# Substitutions in a minibinder against a Rhizobium peptidase A2 domain-containing protein

The surface covered by the binder is a patch of β-strands and adjoining loops on a peptidase A2 domain-containing protein from Rhizobium. The binder is a helical miniprotein of 63 residues. All structures and effects on binding are computed predictions, not measurements.

Target sequence: MPKTLTLTRPTDTDLIKVPLWIINPATGAAQQFLADLDTGNDHTCIHPRTLQQIGLVPNGRHLPIHGVTASSVAQVATVSLGMHMDNGHQITVNSHEVAVLDSINCDILMGRDFLQWCDVSLRRGGTTTLTFD

Starting binder: HRMTEEEIREELRKLAEKAKREGDDNIDIIFSLAVLINEMNKEGLITLEEGFAVQREVMKEVN

Predicted complex (target, then binder):
């Protein structure tokens, strides 16, 4: 049975926002953020202030990241992720490595490291669907 | 009408035990509890600090 998340955006040129829970697996602290869906970036990125809100720090590793217009080297943090599907089912990803970048202008960018696990349907008229197997 | 610590614990324990019986692993249980904690906080019933402190105790109990 496919697990589907339907997303809307105010206009067709607006960024696609994905409600995403970031979970500190050591303490259980968690908060929901709106992630920007970014097919042009190879890794999911988190702003340091977002990481700080859930009590996590970078783990000392570094990761090269490749986006459409730039590449960089970022510190790494390990978070767990949670999402609710349209039908109320939940999906979790435990211990996912994310790149820590202060140069992003949002709380989280959702990159292809995550999107490789779902189908993305982008439709004119403001509807986007993520489908997980 | 703030919740007492015992009321918080009972609500979280009920959800955690149900999730464990349904075969959820620890990260799924933690997520379910975190969602409930945030809902109770949004309603003014608890602080997040209280909720997550009790969550850690409940997770020890179900494991």
């Amino acid at each position: 049975m496919p697990k589907t998340l339907t997303l809307t955006r105010p206009t067709d040129t607006d960024l696609i926002k994905v409600p995403l829970w970031i979970i500190n697996p050591a303490t259980g602290a968690a908060q929901q953020f709106l992630a920007d869906l970014d097919t042009g970036n190879d890794h999911t990125c988190i702003h340091p202030r977002t990481l700080q809100q859930i009590g996590l720090v970078p783990n000392g590793r570094h990761l090269p990241i490749h986006g459409v217009t730039a590449s960089s080297v970022a510190q790494v943090a390990t978070v767990s992720l949670g999402m609710h599907m349209d039908n109320g089912h939940q999906i979790t990803v435990n211990s996912h490595e994310v790149a820590v970048l202060d140069s992003i202008n949002c709380d989280i960018l959702m990159g292809r490291d995550f999107l490789q696990w779902c189908d993305v349907s982008l439709r004119r008229g403001g509807t986007t669907t993520l489908t997980f197997d | 009408h703030r919740m007492t610590e015992e009321e918080i614990r009972e609500e979280l324990r009920k959800l955690a035990e149900k999730a464990k019986r349904e075969g959820d692993d620890n990260i799924d249980i933690i997520f379910s509890l975190a969602v409930l904690i945030n809902e109770m906080n949004k309603e003014g019933l608890i602080t997040l600090e209280e909720g997550f402190a009790v969550q850690r105790e409940v997770m020890k109990e179900v494991n």

Helix 2 of the binder lays F31 against target W21, I23, G82, M83, H84, Q90 and T92, with I27, I30, V35 and N38 packing nearby. Binder D28 and S32 hydrogen-bond to target Q90. From helix 3, binder F52, Q55 and R56 cover the target stretch from T27 to A30.

Each mutant is made from and compared with the parent sequence, meaning the best design so far. Substitutions always refer to the binder.

## 1. S32I, A34P and R56Q

Binding under S32I, A34P and R56Q is predicted to be impaired. The binder shifts to a different pose, in which position 32 loses its hydrogen bond to target Q90 and position 56 leaves target T27. Binder A34 only grazed the target, whereas the proline packs against target Q32. A proline within helix 2 may distort it, but the three effects cannot be separated.

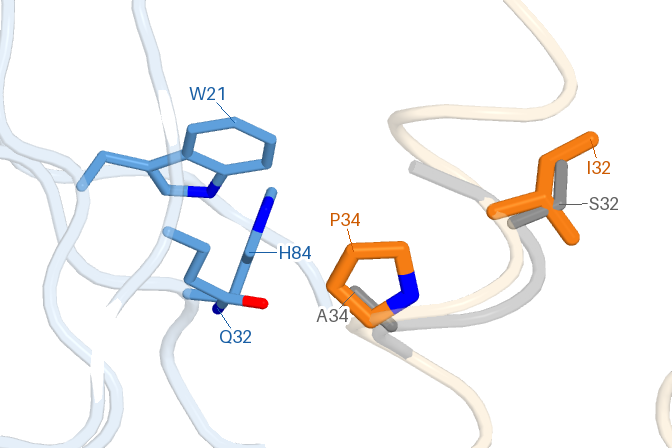
A34P and S32I near target W21, Q32 and H84, with the old binder laid onto the new pose, old side chains gray, new ones orange and target residues blue. In every panel, a dashed line is a polar contact in that particular model; the text follows the consensus of the predictions, so the two can differ.

## 2. F31L, F52I and R56L

Introducing F31L, F52I and R56L gives a large decline in predicted binding. Leucine at 31 keeps the phenylalanine's partners except target M83. Isoleucine at 52 retains target A29 but loses G28 and A30, and leucine at 56 only brushes target A26 and T27. Binder V35 also loses target H84. Packing thins on both helices, and these losses may add up.

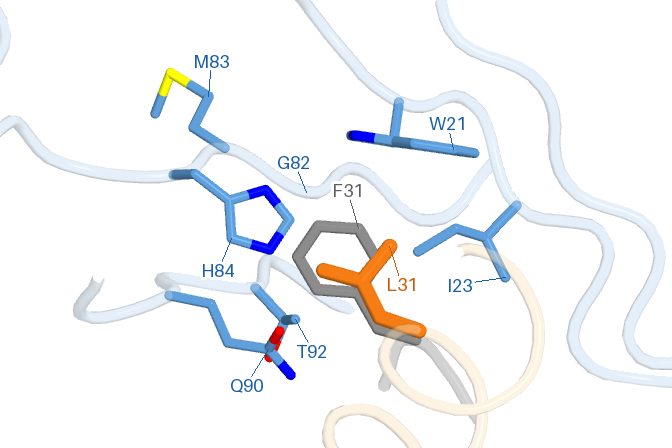
F31L with target W21, I23, G82, M83, H84, Q90 and T92.

## 3. S32D

For this binder, S32D is predicted to hinder binding severely. The serine on helix 2 hydrogen-bonds to target Q90, whereas the mutant cannot be placed on the target with confidence. Aspartate may hold its carboxylate too close to the helix to suit this site.

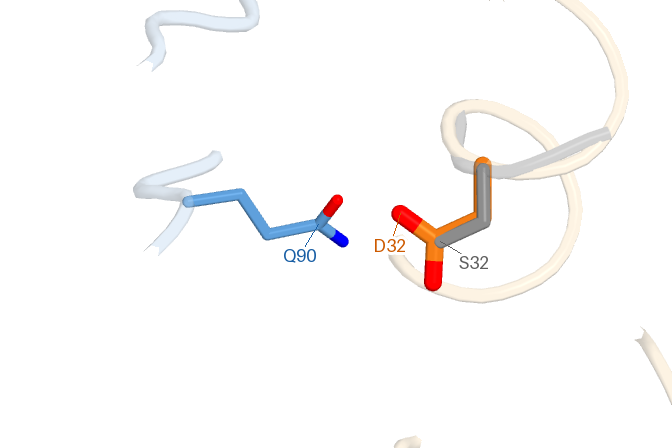
S32D beside target Q90, with the mutant laid onto the parent's pose.

## 4. I30V, F31Y and S32V

Modelled binding under I30V, F31Y and S32V is greatly impaired, and no reliable complex emerges. These neighbours on helix 2 originally pack on target G28, fill the patch around target W21 and bond to target Q90, respectively. The mutant shortens the first, adds a hydroxyl to the second and removes one from the third, so the cause is ambiguous.

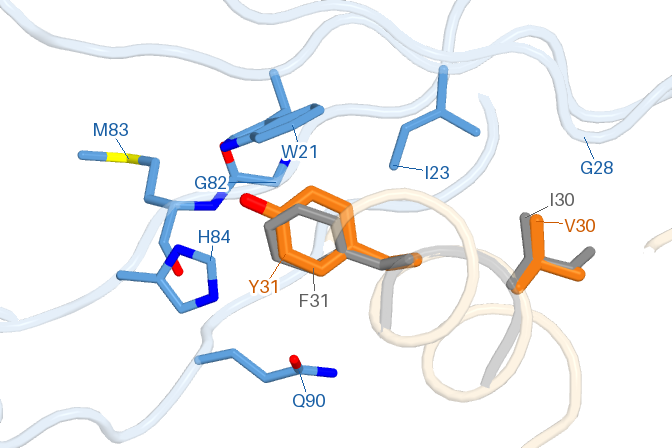
F31Y and I30V near target W21, I23, G28, H84 and Q90, with the mutant laid onto the parent's pose.

## 5. Q55Y

Introducing Q55Y brings a steep fall in predicted binding. The glutamine on helix 3 packs against target G28 and hydrogen-bonds to its backbone, while the tyrosine mutant has no dependable pose. A bulky, rigid ring probably cannot reproduce this close approach to the main chain.

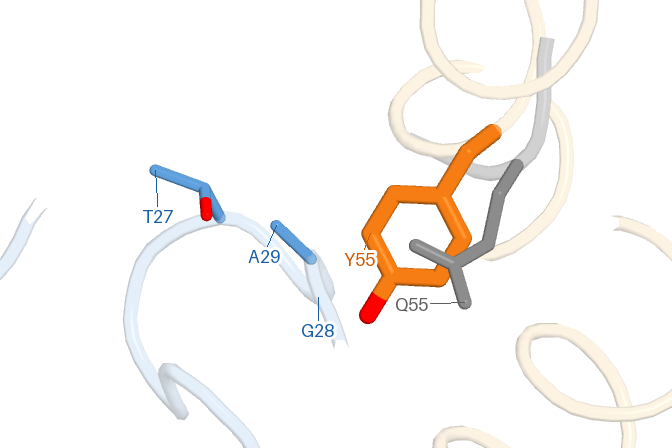
Q55Y near target T27, G28 and A29, with the mutant laid onto the parent's pose.

## 6. F31Y

For this binder, F31Y is expected to hinder binding greatly. The phenylalanine sits at the centre of the interface, against target W21, I23 and G82, and adding a hydroxyl leaves the binder's placement uncertain. The site probably lacks the room or the polar partner that this group needs. This substitution alone could account for the result of mutant 4.

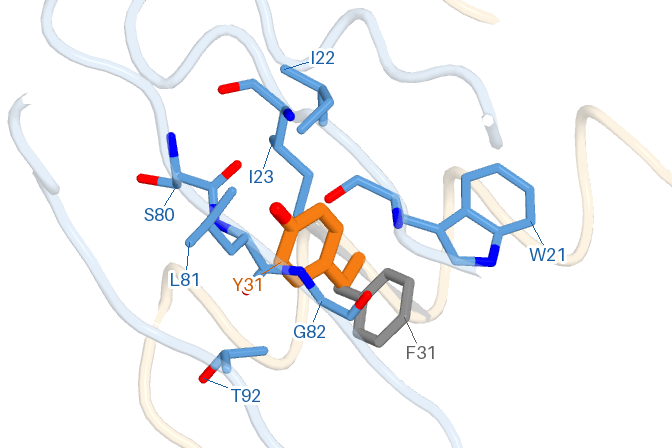
F31Y among target W21, I23, S80, G82 and T92, with the mutant laid onto the parent's pose.

## 7. F52R

Binding under F52R is predicted to be improved. The phenylalanine on helix 3 lay across target G28, A29 and A30. Arginine keeps the packing on A29 and hydrogen-bonds to the backbone of A30, while binder I30 gains contact with target P25. A flexible side chain with a polar tip may suit this strand edge better than a ring, although the new bond need not be the cause. This mutant becomes the parent sequence.

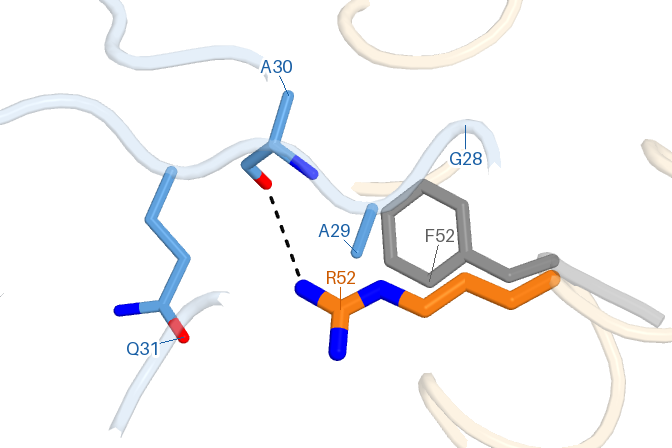
F52R with target G28, A29, A30 and Q31.

## 8. F31L

Introducing F31L produces no clear shift in predicted binding. Leucine again loses target M83 while keeping the rest of the site, and binder V35 loses target H84. Binder I27 gains packing on target P25, and binder D28 on target T92, which may compensate. The site thus appears to need a nonpolar group more than an aromatic one, and F31L alone is unlikely to explain mutant 2. The parent sequence keeps F31.

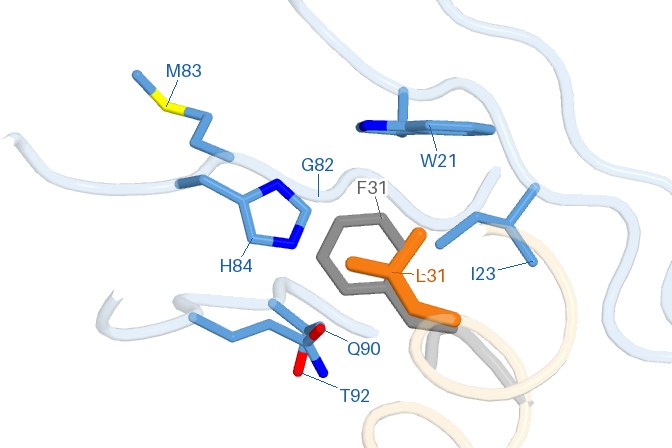
F31L with target W21, I23, G82, M83, H84, Q90 and T92.

## 9. S32E

For this binder, S32E is predicted to be roughly neutral. Glutamate keeps the serine's hydrogen bond to target Q90 and also packs against it, and binder D28 gains a hydrogen bond to the same residue. Although the parent differs from that used for S32D, the contrast suggests that reach and geometry matter more here than negative charge. S32 is retained.

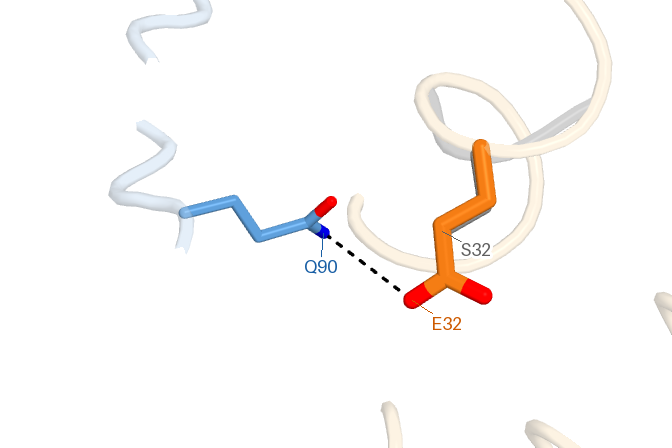
S32E beside target Q90.

## 10. S32R, A34I and R56E

Predicted binding under S32R, A34I and R56E is severely impaired, with no trustworthy pose. The mutant replaces the serine bonded to target Q90, enlarges an alanine lying close to target W21, G28 and A30, and reverses the charge of the residue resting on target T27. Crowding on helix 2 is plausible but is not tested separately.

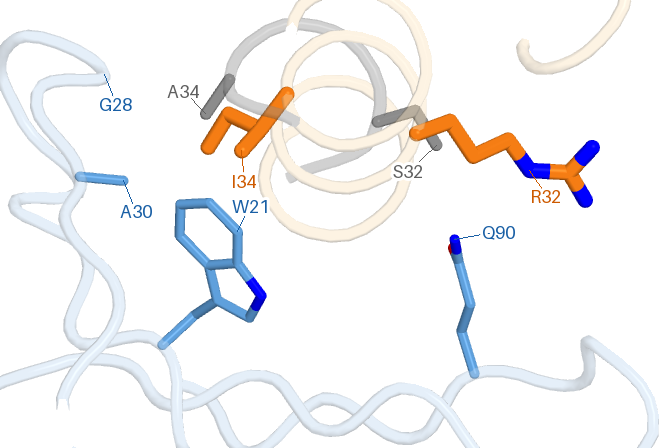
A34I and S32R near target W21, G28, A30 and Q90.

## 11. V35A, N38D and R56Q

Introducing V35A, N38D and R56Q causes a large drop in modelled binding, and the complex is no longer confidently predicted. In the parent sequence, V35 packs on target W21 and H84, N38 on target W21, and R56 on target T27. Trimming the valine and placing a charge beside the tryptophan could both weaken this region, though R56Q may also contribute.

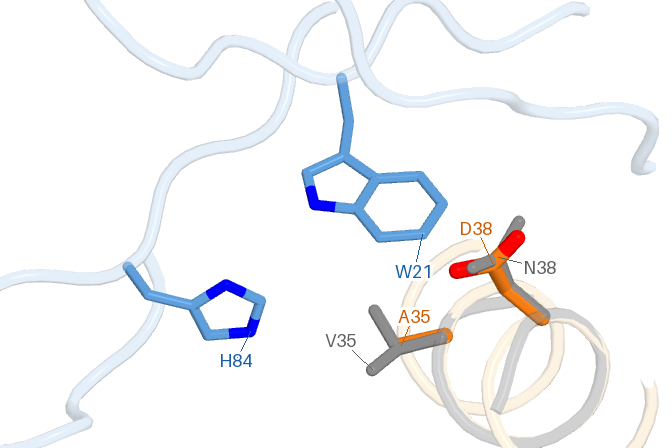
N38D and V35A near target W21 and H84, with the mutant laid onto the parent's pose.

## 12. F31H, A34E and R52Q

For this binder, F31H, A34E and R52Q together are predicted to hinder binding strongly. No convincing pose is found. Histidine brings polar atoms to the central site around target I23, glutamate adds bulk and charge near target G28 and A30, and glutamine shortens the side chain lying on target A29. A cost from F31H would agree with F31Y, but it is not isolated.

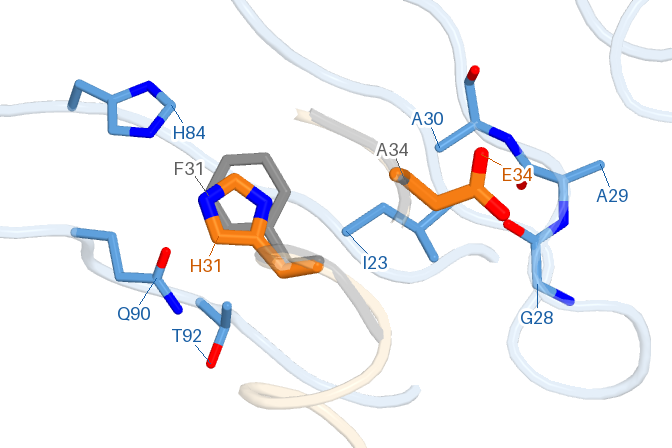
F31H and A34E near target I23, G28, A30, H84 and Q90, with the mutant laid onto the parent's pose.

## 13. R52E

Binding under R52E is predicted to be essentially preserved. Glutamate still packs on target A29 but loses the arginine's hydrogen bond to the backbone of target A30. Neither that bond nor the positive charge therefore appears essential, and the aliphatic stem common to both residues may suffice. The parent sequence keeps R52.

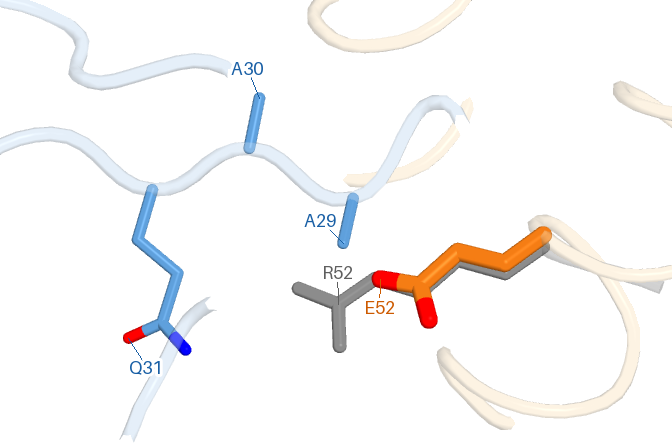
R52E with target A29, A30 and Q31.

## 14. E5P

Introducing E5P leaves predicted binding about the same. Neither residue makes a steady contact with the target. The position lies at the start of helix 1, where proline is generally easy to accommodate. The substitution is not carried forward.

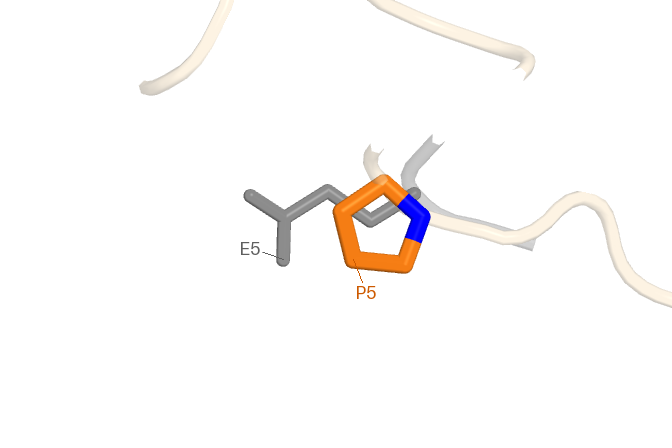
E5P, with no target residue close enough to be drawn.

## 15. N38M

For this binder, N38M is computed to make little difference to binding. Methionine packs on target W21, as asparagine does in the parent sequence, while binder I30 loses target P25. Greater hydrophobicity beside the tryptophan seems to bring no net benefit, and N38 stays.

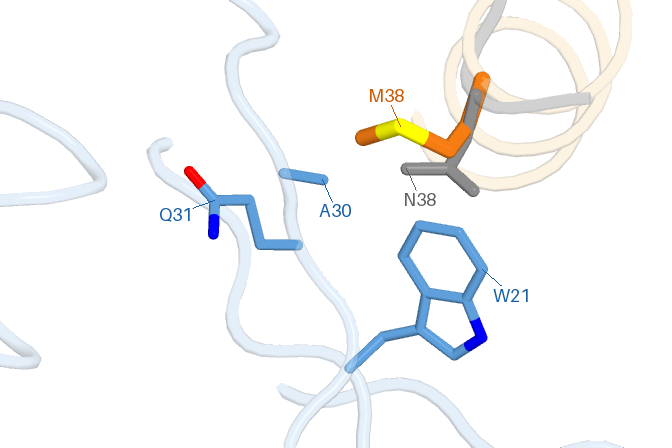
N38M with target W21, A30 and Q31.

## 16. D25E, N38H and R52E

Binding under D25E, N38H and R52E is predicted to be improved. Position 25, in a binder loop, has no steady target contact before or after. Histidine at 38 keeps the packing on target W21 and hydrogen-bonds to the backbone of target A30, as N38 did in the starting design. Glutamate at 52 gives up its predecessor's bond to that backbone but stays on target A29.

Because R52E alone is neutral, the histidine is a plausible source of the gain, although D25E or the combination could be responsible. All three substitutions pass into the parent sequence.

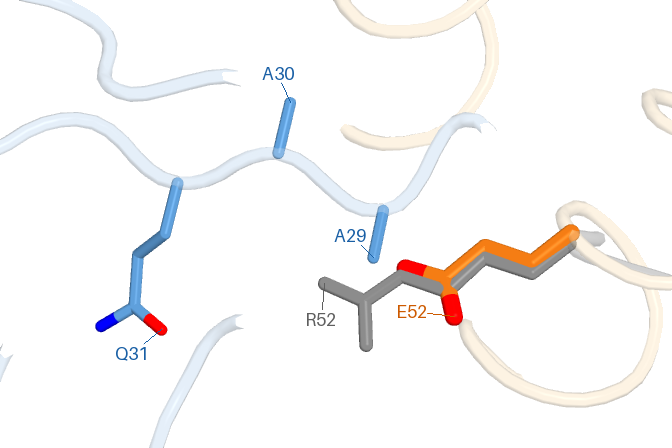
R52E with target A29, A30 and Q31.

## 17. A34V, E52Y and R56D

Introducing A34V, E52Y and R56D leads to a sharp decline in predicted binding, with no reliable placement of the binder. Valine adds bulk where alanine skims target G28 and A30, tyrosine returns a ring to the position over target A29, and aspartate shortens the side chain that reaches target T27. Any of these could disturb the fit, and none is retained.

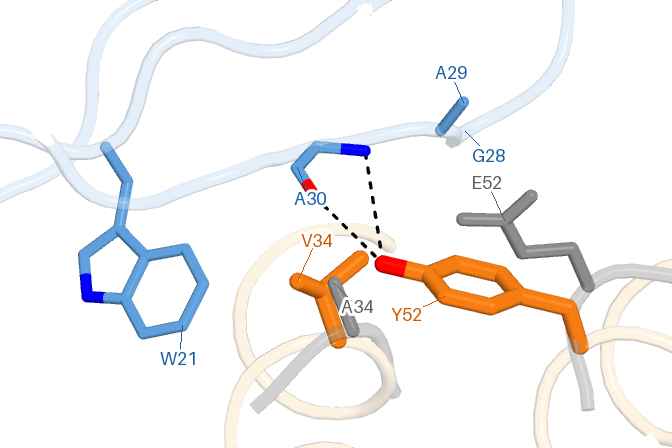
E52Y and A34V near target W21, G28, A29 and A30.

## Final design and interface preferences

The best design is mutant 16, which differs from the start by D25E, N38H and F52E. Its predicted binding is far better than that of the starting design, and its interface is modelled with confidence.

Final binder: HRMTEEEIREELRKLAEKAKREGDENIDIIFSLAVLIHEMNKEGLITLEEGEAVQREVMKEVN

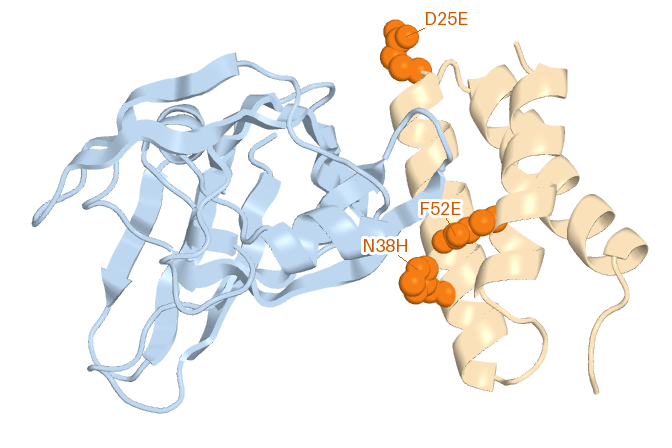
The final complex, with the target pale blue, the binder pale orange and side chains that differ from the start shown as orange spheres.

The predictions favor a nonpolar side chain at binder position 31, phenylalanine or leucine, on the patch around target W21, I23 and G82. Binder I27, I30 and V35 extend this packing. Target Q90 is met by hydrogen bonds from binder D28 and from serine or glutamate at 32. At binder position 38, the best design uses histidine, which both packs on target W21 and bonds to the backbone of target A30. On helix 3, the predictions favor a flexible arginine or glutamate at 52 over target A29, and glutamine at 55 against target G28.

The clearest substitutions to avoid are F31Y, S32D and Q55Y, each predicted to be very costly alone. Every mutant that replaces binder A34 or R56 also fares worse, but always alongside other substitutions, so the case for keeping a small residue at 34 and arginine against target T27 is tentative.